Biochemist: The target is a carrier domain-containing protein from Acetobacteraceae, possibly just one domain of it: MLQLAAIPSIPHLPRLRTVLCDVLGVPHAKASLDLDLAEALACDEHDRHEVVVAMDVHYGIAVRDDEVEACETIADILRLVAAKHAQERRLYN

The starting binder is an antibody Fv: VH: QVQLVQSGAEVKETGESLNISCKVSGNTSTNFIISWVRQMPGNGLEWMGRIDSKDSIINYRPSFQGHVTISADKSTSTAYLQWRSLKASDTAMYYCARLLYTSGRKKSSIKFLDIWGQGTMVTVSS VL: EIVMTQSPLTLPVTPGAPASISCRSSQSLLGSNGYNSLDWYLQKPGQSPQLLIYLASNRFSGVPDRFSGSGSGTDFTLKISRVEAEDVGVYYCMQNRFGRDFGQGTRLEIK

This is the structural model for those sequences.
């Protein structure tokens, strides 16, 4: 279980937050890492899939729909992306 | 109208370096996402990798990782594909292609290669 | 990596006849939103590839309505209702759900 303070550094974290805010319809000034996807943002399957699309488009990272469905907060998505990025770097560098 | 204009054909020898370019021209934003696609003689298309010019985020197909370098110059709206040491097996046609995508909530998951460059033929002899 | 398998690899067609090209993926391309991440491209002789169909069934701008795409999950089909001489070339399916992988291509020829 990853702690919020233990999120690995990933390239362009501020952009990732901006991309997620745009996809999820969150005002950038009000985005917080603990913002709940289901209850605060009313995210459904289509919104979660748009996260998958955005990760491919902007980060070239392949995430599964069920991995995004397991996320409860924006921070969970950031941890998921960080884990995918770290895994890709380790395997190919 | 946006166009992708690639650098001209190259005839090289094994061991030489090479840098080919793909310029995004026309009325467009300064940001672009460009893929490189290889087509070996008599063969199909192979996706090689892509770059997002906004943050220089690059991804490679694993088989191309370490063998080529993808880069971009945002100020000239140009993407590059580079070899440090060419092999005969690098003989191929190389295309660049733009990723068209939509952003925002509840979009239709659009992400496809809508505009392609004319291709750059690279011939490598030993 | 998703293996994309096209059949047939060569398709000779009489002008005016229909054509059908199959594309099969080793993994499902169906997203939780109900869309399939499968595109079709045509490479005419001596030309760059051009997009025909996106999301399995949507015609790209300017593509004639004789082209149609169908299928879901792992099995996809491109159909041309009446083949014209300008349709000669190599047709590729491409998945973009997990990375990007092209099929090996189907060469359409006029006989």
């Amino acid at each position: 279980m990853l702690q919020l303070a233990a999120i690995p550094s990933i390239p362009h974290l501020p952009r990732l937050r901006t991309v997620l805010c745009d996809v999820l319809g969150v005002p950038h000034a009000k985005a917080s890492l603990d913002l709940d996807l289901a209850e605060a943002l009313a995210c459904d399957e289509h919104d979660r899939h748009e996260v998958v699309v955005a990760m491919d488009v902007h980060y070239g990272i392949a995430v599964r729909d069920d991995e995004v469905e397991a996320c409860e907060t924006i921070a969970d998505i950031l941890r998921l992306v960080a884990a995918k990025h770290a895994q890709e770097r380790r395997l190919y560098n | 109208q946006v166009q992708l204009v690639q650098s001209g054909a190259e005839v090289k020898e094994t061991g030489e370096s090479l840098n080919i370019s793909c310029k995004v021209s026309g009325n467009t934003s300064t940001n672009f996402i460009i893929s490189w696609v290889r087509q070996m003689p008599g063969n199909g298309l192979e996706w090689m990798g892509r770059i997002d010019s906004k943050d220089s985020i690059i991804n490679y197909r694993p088989s191309f990782q370490g063998h080529v370098t993808i880069s971009a110059d945002k100020s000239t709206s140009t993407a590059y594909l580079q070899w440090r040491s060419l092999k005969a097996s690098d003989t191929a046609m190389y295309y660049c292609a733009r990723l068209l995508y939509t952003s925002g909530r509840k979009k239709s998951s659009i992400k496809f290669l809508d505009i392609w460059g004319q291709g750059t033929m690279v011939t490598v002899s030993s | 990596e998703i293996v994309m398998t096209q059949s047939p690899l060569t398709l000779p067609v009489t002008p005016g006849a229909p054509a059908s090209i199959s594309c099969r993926s080793s993994q499902s391309l169906l997203g939780s939103n109900g869309y399939n991440s499968l595109d079709w491209y045509l490479q005419k002789p001596g030309q760059s590839p051009q997009l025909l169909i996106y999301l399995a069934s949507n015609r790209f701008s300017g593509v004639p309505d004789r082209f149609s795409g169908s299928g879901s999950g792992t099995d996809f089909t491109l159909k041309i209702s009446r083949v014209e001489a300008e349709d000669v070339g190599v047709y590729y399916c491409m998945q973009n759900r997990f990375g990007r992988d092209f099929g090996q291509g189907t060469r359409l020829e006029i006989k």

Where do they meet?

Structural biologist: At a largely helical surface, with hydrophobic Val53 and Val57, acidic Asp47, Glu50, Asp56 and Asp65, and basic Arg15 in a loop. H: and L: mark the binder's heavy and light chains, each numbered sequentially, and target residues have no prefix. Every structure and change in binding here is computed, with no measurement to confirm it.

Biochemist: Will L:Asn33Asp, in CDR-L1, let the binder engage the target more strongly?

Structural biologist: No, about as strongly, by prediction. Aspartate rests against His46 and His49 just as the similarly sized asparagine does, and its charge brings no evident benefit. The starting design remains the current lead.

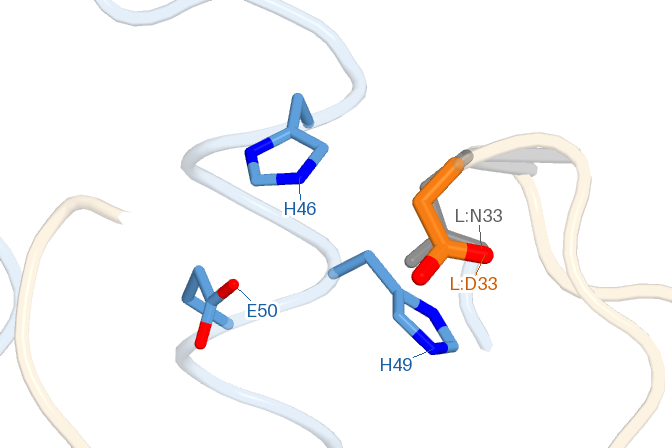
L:Asn33Asp near His46, His49 and Glu50, with the old side chain gray, the new one orange and target residues blue. In every panel, a dashed line is a polar contact in that particular model; some don't hold up in repeat predictions, and the text doesn't count them.

Biochemist: Does H:Arg105Leu, in CDR-H3, improve affinity?

Structural biologist: No, predicted affinity drops. The arginine forms a salt bridge with Asp47 and hydrogen bonds to the backbone of Leu24, Leu41 and Ala42. Leucine's side chain can do neither, a likely explanation, though the variant cannot be placed reliably.

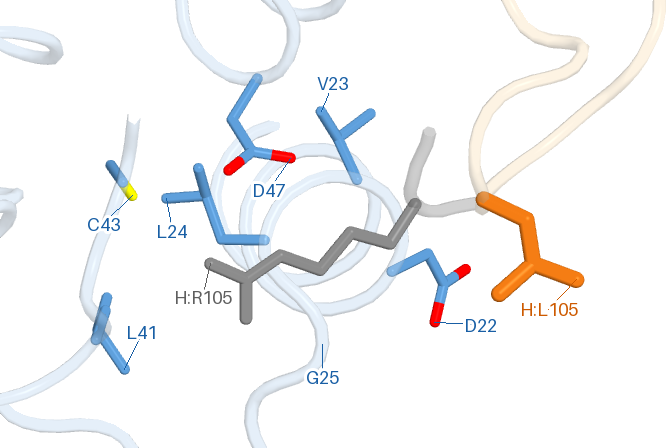
H:Arg105Leu overlaid on the earlier pose, near Leu24, Leu41 and Asp47.

Biochemist: Does H:Lys107Gly, in the same loop, weaken the hold?

Structural biologist: Yes, the predicted hold is greatly reduced, and no dependable pose emerges. The lysine only grazes Glu50, so contacts don't explain it. Glycine may loosen the loop, or the positive charge may matter near this acidic surface.

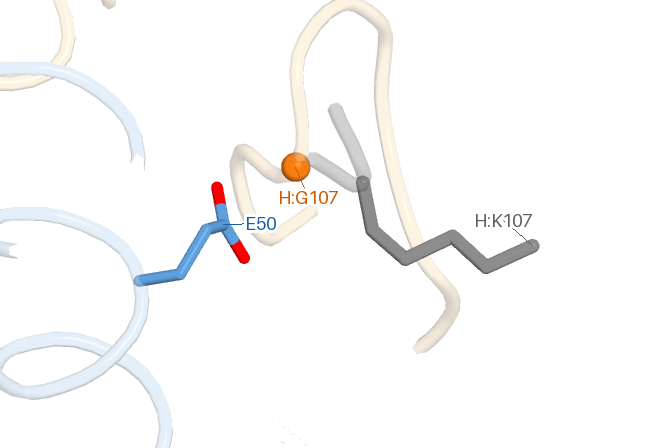
H:Lys107Gly overlaid on the earlier pose, near Glu50.

Biochemist: Will H:Asp55Glu, in CDR-H2, strengthen engagement?

Structural biologist: Yes, modelled engagement is stronger. Aspartate has a backbone hydrogen bond to His12 and a salt bridge with Arg15. Glutamate lies against both and hydrogen bonds to His12, although the bridge is absent in this model. H:Tyr101 also gains contact with Val53. The longer reach may let the binder settle better. This becomes the current lead.

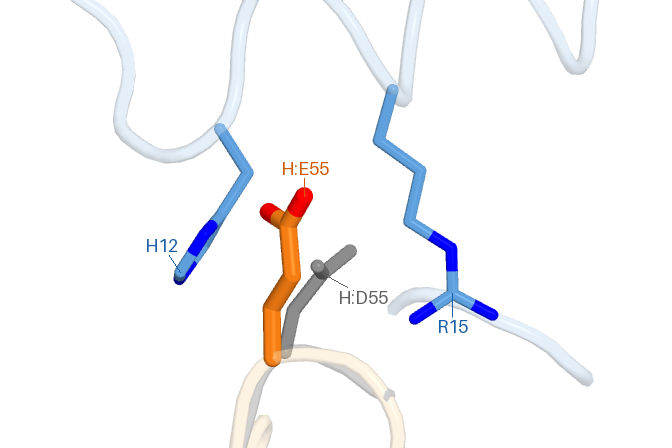
H:Asp55Glu beside His12 and Arg15.

Biochemist: Is affinity improved by H:Asn59Leu, H:Gly104Arg and L:Asn33Ser together?

Structural biologist: No, computed affinity falls steeply, leaving no trustworthy pose. In the lead, H:Asn59 hydrogen bonds to the Tyr59 backbone, H:Gly104 skims Glu50, and L:Asn33 meets His46 and His49. Leucine would forfeit that bond and arginine could crowd CDR-H3, but the effects can't be separated.

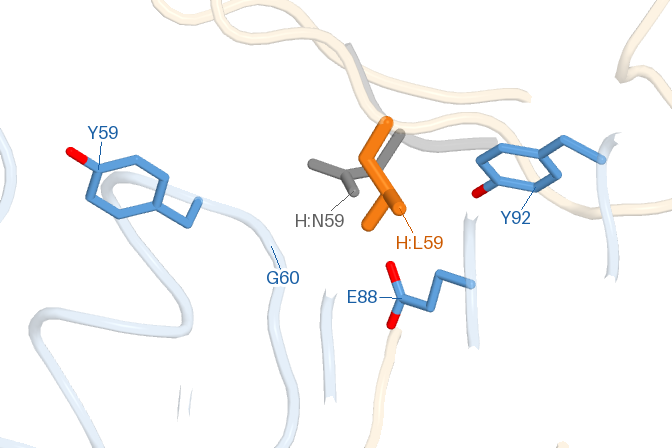
H:Asn59Leu near Tyr59, Gly60 and Tyr92.

Biochemist: Do H:Ser109Ala, L:Asn33Ser and L:Ser37Asp loosen the hold?

Structural biologist: No, the predicted hold is essentially unaffected. In CDR-H3, alanine keeps the backbone hydrogen bond to Glu50 while losing the hydroxyl's. L:Ser33 gives up His46 but hydrogen bonds to His49, which L:Asp37 just reaches. H:Arg105 loses its bridge to Asp47. Gains and losses may cancel, and the lead stays.

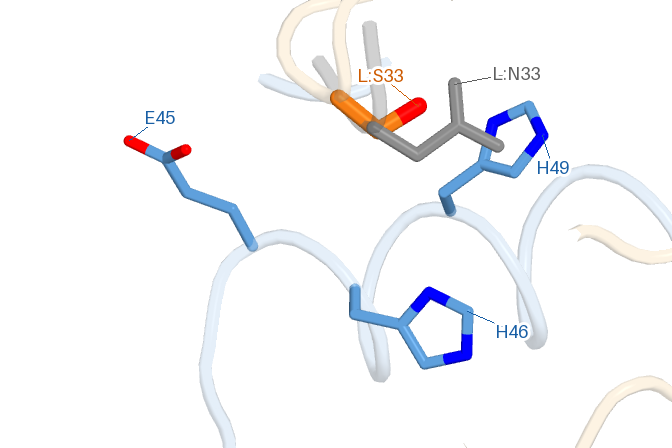
L:Asn33Ser near Glu45, His46 and His49.

Biochemist: Will H:Glu55Trp make the binder engage more strongly?

Structural biologist: No, less strongly in the prediction. Tryptophan spreads over Arg15, Thr18, Val19 and His58, but the hydrogen bond to His12 disappears, as does the neighbouring H:Asp52 bridge to Arg15. Extra bulk seems a poor trade for those polar contacts.

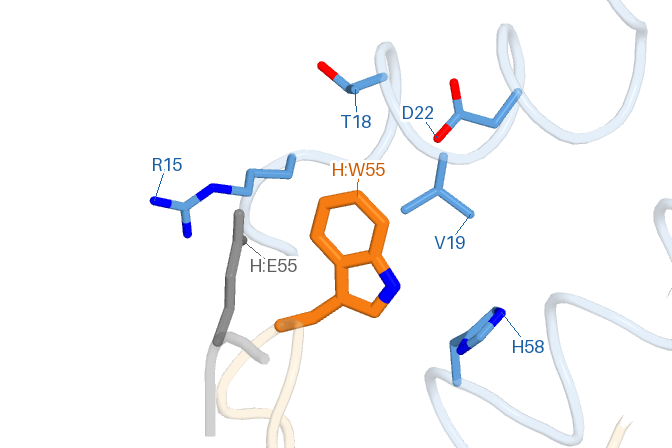
H:Glu55Trp near Arg15, Thr18, Val19 and His58, with the earlier binder overlaid on the new pose.

Biochemist: Does affinity improve when H:Glu55Trp is combined with H:Arg105Lys and H:Lys111Tyr?

Structural biologist: No, it is predicted to drop sharply, and the placement is uncertain. Tryptophan is already unfavourable alone. Tyrosine also removes the charge with which H:Lys111, in CDR-H3, pairs with Asp56, and lysine lacks arginine's array of hydrogen bond donors. Any of these could contribute.

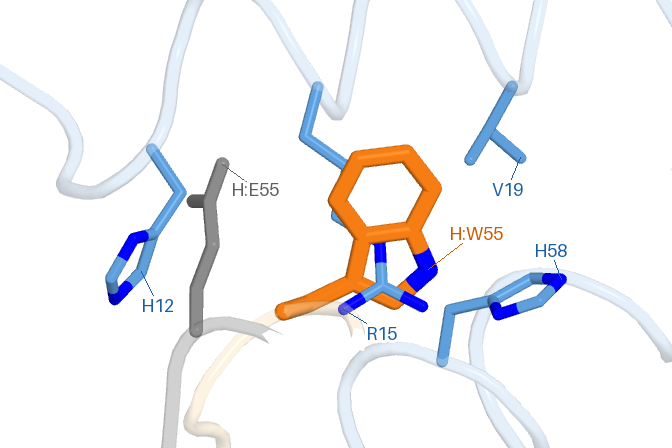
H:Glu55Trp overlaid on the earlier pose, near His12, Arg15 and His58.

Biochemist: Is the hold reduced by H:Ile57Thr, H:Asn59Lys and L:Tyr35Leu?

Structural biologist: Yes, severely, by prediction, with no credible pose. In CDR-H2, H:Ile57 leans on His12 and Tyr59, and H:Asn59 bonds to the Tyr59 backbone. A smaller polar residue and a long charged one could spoil that fit. L:Tyr35 only brushes His46, but its swap can't be excluded.

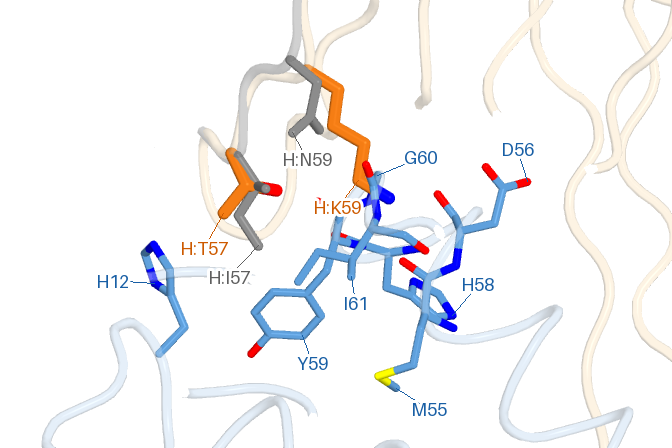
H:Asn59Lys and H:Ile57Thr overlaid on the earlier pose, near His12, Tyr59 and Gly60.

Biochemist: Will H:Lys111Arg, L:Ser32Gly and L:Tyr35Lys give stronger engagement?

Structural biologist: Yes, stronger engagement is predicted. Arginine preserves the Asp56 salt bridge and the contact with Val53 and Val57. Glycine loses serine's side-chain bond to Asp65 but keeps the backbone one and adds another to His49, perhaps by letting CDR-L1 approach closer. L:Lys35 has no lasting contact. The credit can't be divided, and all three enter the current lead.

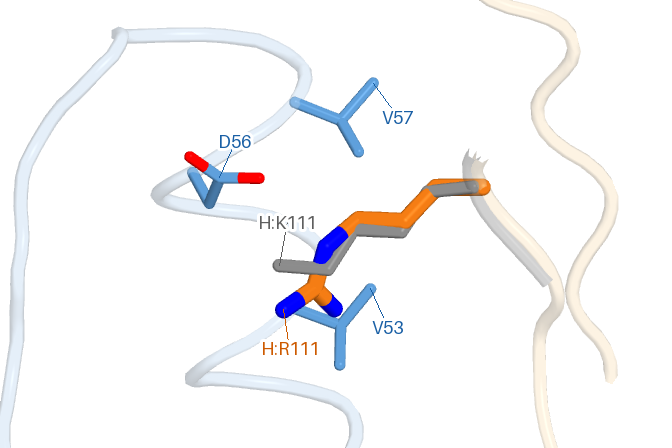
H:Lys111Arg against Val53, Asp56 and Val57.

Biochemist: Does H:Asp52Gln, in CDR-H2, raise affinity?

Structural biologist: No, computed affinity is steady. The salt bridge to Arg15 gives way to a hydrogen bond with the His58 backbone. H:Arg50 gains a bond to the Asp56 backbone, while H:Glu55 loses its bond to His12. It looks like an even exchange, and the lead is unchanged.

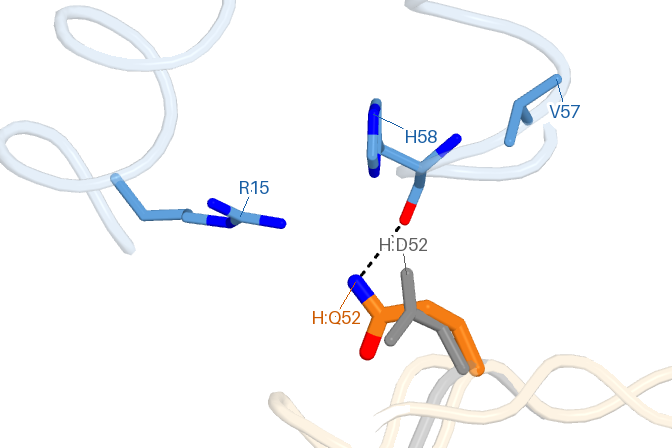
H:Asp52Gln near Arg15, Val57 and His58.

Biochemist: Do H:Arg105Lys, L:Gly32Ser and L:Ser37Tyr weaken the hold?

Structural biologist: Yes, the modelled hold is much weaker. Lysine finds no stable partner, though in this lead's model the arginine itself only skirts Val23 and Gly25. L:Ser32 bonds to Asp65 but lacks glycine's backbone bonds, while L:Tyr37 adds a bond to His49. These contacts don't readily explain so large a loss.

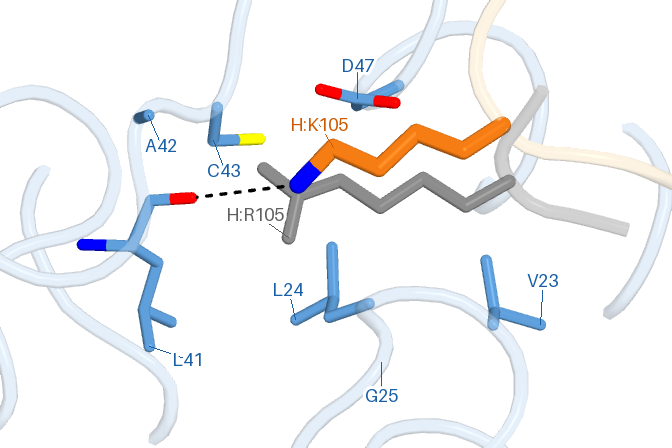
H:Arg105Lys near Val23, Leu24, Gly25 and Asp47.

Biochemist: Will the binder engage more strongly with H:Arg50Met, H:Tyr101Val and L:Gly32Pro?

Structural biologist: No, far less strongly, by prediction, and its position is unresolved. Methionine can't replace arginine's bond to the Val57 backbone. Valine would cover less of Val53, Val57 and His58 than tyrosine does. Proline has no amide hydrogen and restricts a backbone that bonds to His49 and Asp65. Each is a plausible cause.

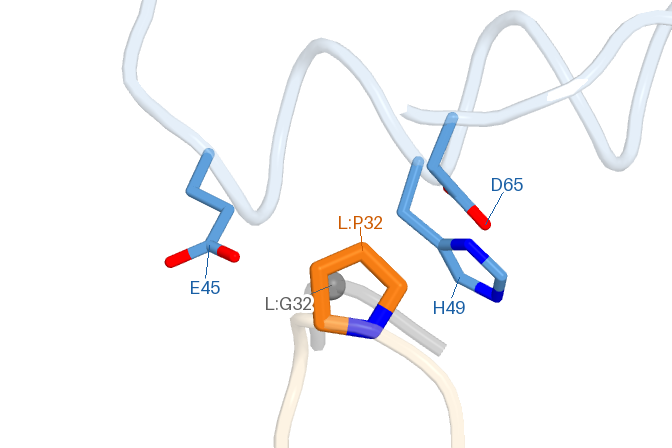
L:Gly32Pro near Glu45, His49 and Asp65.

Biochemist: Does affinity benefit from H:Asp52Glu, H:Lys54Leu and L:Arg97Pro?

Structural biologist: No, predicted affinity declines. Glutamate keeps the bridge to Arg15, and leucine removes a positive charge close to that arginine, which ought to help. But proline, in CDR-L3, abolishes the salt bridge with Asp65. That is my suspect, although it isn't tested alone.

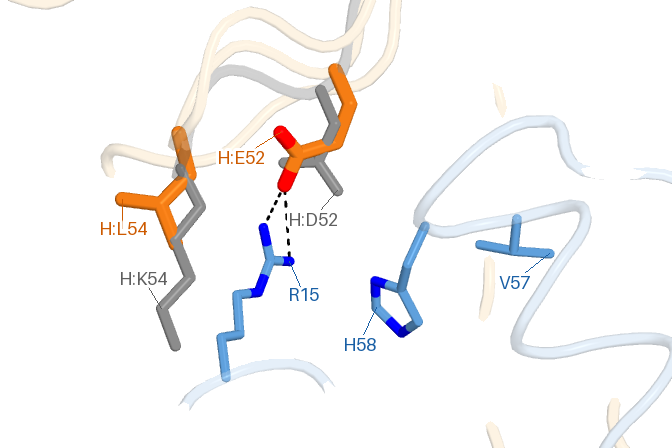
H:Asp52Glu and H:Lys54Leu near Arg15, Val57 and His58.

Biochemist: Is the hold loosened by H:Ile33Tyr, H:Asp52Gln and H:Phe112Tyr?

Structural biologist: No, the predicted hold becomes firmer. In CDR-H1, tyrosine retains isoleucine's contact with Val57 and adds a hydrogen bond to His58. H:Gln52 gives up the Arg15 bridge, while H:Glu55 forms one and shifts from His12 to Pro14. H:Tyr112, like the phenylalanine, makes no persistent contact. Since H:Asp52Gln alone is neutral, H:Tyr33 is an appealing explanation, though unproven. This variant becomes the current lead.

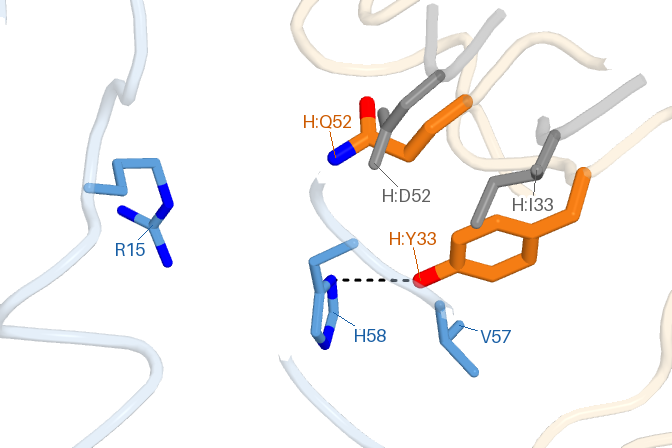
H:Ile33Tyr and H:Asp52Gln near Arg15, Val57 and His58.

Biochemist: Will H:Tyr101Glu, H:Arg105Leu and L:Asn33Ser strengthen engagement?

Structural biologist: No, computed engagement is far weaker, with no convincing pose. Glutamate would put a charge where tyrosine covers Val53 and Val57, and leucine again removes the arginine that reaches Asp47. L:Asn33Ser appears in an earlier neutral combination, so the heavy-chain swaps seem likelier causes.

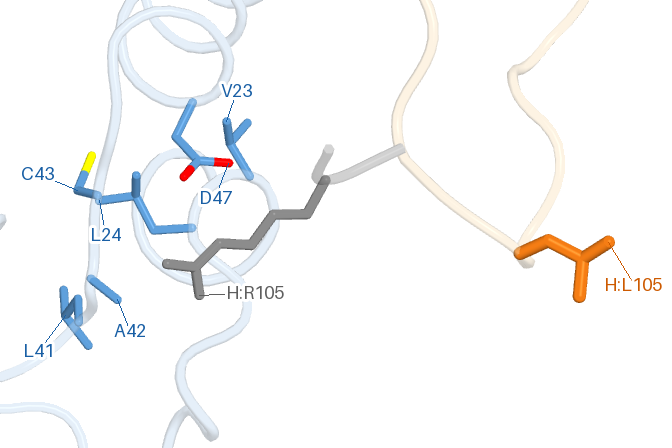
H:Arg105Leu overlaid on the earlier pose, near Leu24, Leu41 and Asp47.

Biochemist: Does H:Ile57Leu improve affinity?

Structural biologist: No, modelled affinity drops. Isoleucine touches Pro14 and Tyr59, whereas leucine keeps only Tyr59, and H:Glu55 slips from Pro14 back to His12. The two side chains are isomers, so the position of the branch appears to matter.

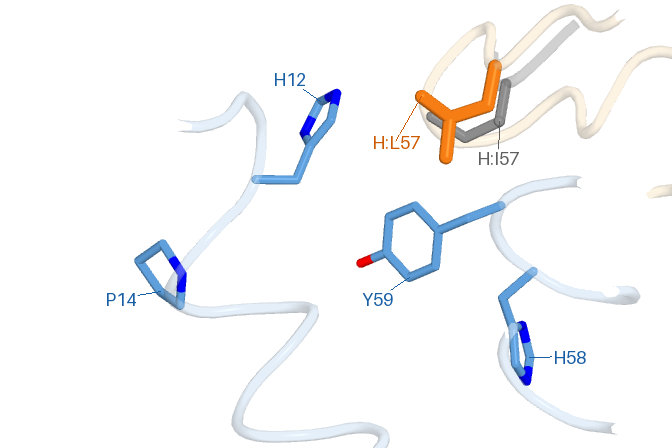
H:Ile57Leu near His12, Pro14 and Tyr59.

Biochemist: Do H:Arg50Met, H:Gly104Asn and L:Gly31Tyr reduce the hold?

Structural biologist: Yes, the predicted hold is greatly reduced. Methionine loses the bond to the Val57 backbone, and H:Asn59 loses its bond to Tyr59. H:Asn104 hardly reaches His46. L:Tyr31 gains contact with His49 and Val52, apparently too little to compensate. No single swap can be blamed.

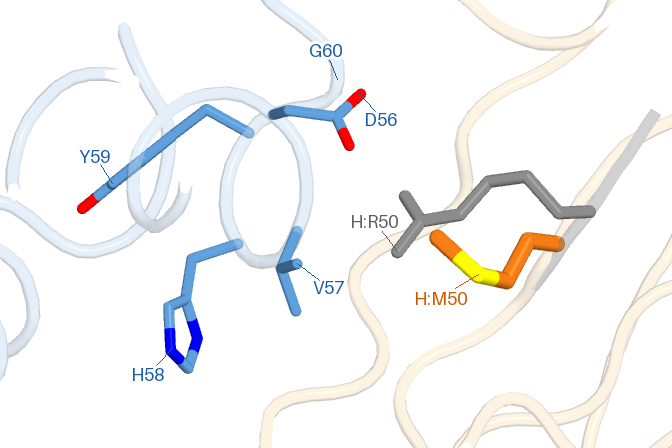
H:Arg50Met near Asp56, Val57 and Tyr59.

Biochemist: Which design comes out best overall?

Structural biologist: The current lead, carrying H:Ile33Tyr, H:Asp52Gln, H:Asp55Glu, H:Lys111Arg, H:Phe112Tyr, L:Ser32Gly and L:Tyr35Lys. It is predicted to bind far better than the start, with moderate confidence in the interface.

Its sequence is: VH: QVQLVQSGAEVKETGESLNISCKVSGNTSTNFYISWVRQMPGNGLEWMGRIQSKESIINYRPSFQGHVTISADKSTSTAYLQWRSLKASDTAMYYCARLLYTSGRKKSSIRYLDIWGQGTMVTVSS VL: EIVMTQSPLTLPVTPGAPASISCRSSQSLLGGNGKNSLDWYLQKPGQSPQLLIYLASNRFSGVPDRFSGSGSGTDFTLKISRVEAEDVGVYYCMQNRFGRDFGQGTRLEIK

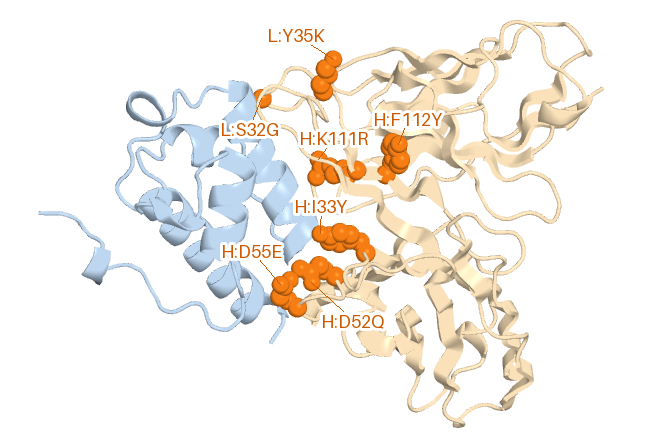
The final complex, with the target pale blue, the binder pale orange and side chains that differ from the start as orange spheres.

Biochemist: So what does this target want from a binder?

Structural biologist: The predictions favor a hydrophobic centre surrounded by matched charges. H:Tyr33, H:Leu99 and H:Tyr101 cover Val57, with the tyrosines also reaching His58. Basic side chains meet the acids: H:Arg105 and H:Lys106 at Asp47, H:Arg111 and L:Arg100 at Asp56, and L:Arg97 at Asp65. Near Arg15, glutamate at H:55 does better than aspartate or tryptophan, and beside Pro14, isoleucine at H:57 beats leucine.

They also favor keeping H:Arg50 and H:Asn59, which bond to the target's backbone, and glycine at L:32, though that evidence comes from combined swaps. H:52 accepts glutamine, and L:33 accepts aspartate. Avoid stripping positive residues from CDR-H3, even the scarcely contacting H:Lys107, and be wary of shrinking or charging H:Tyr101, placing proline in the contacting light-chain loops, or trading polar contacts for bulk.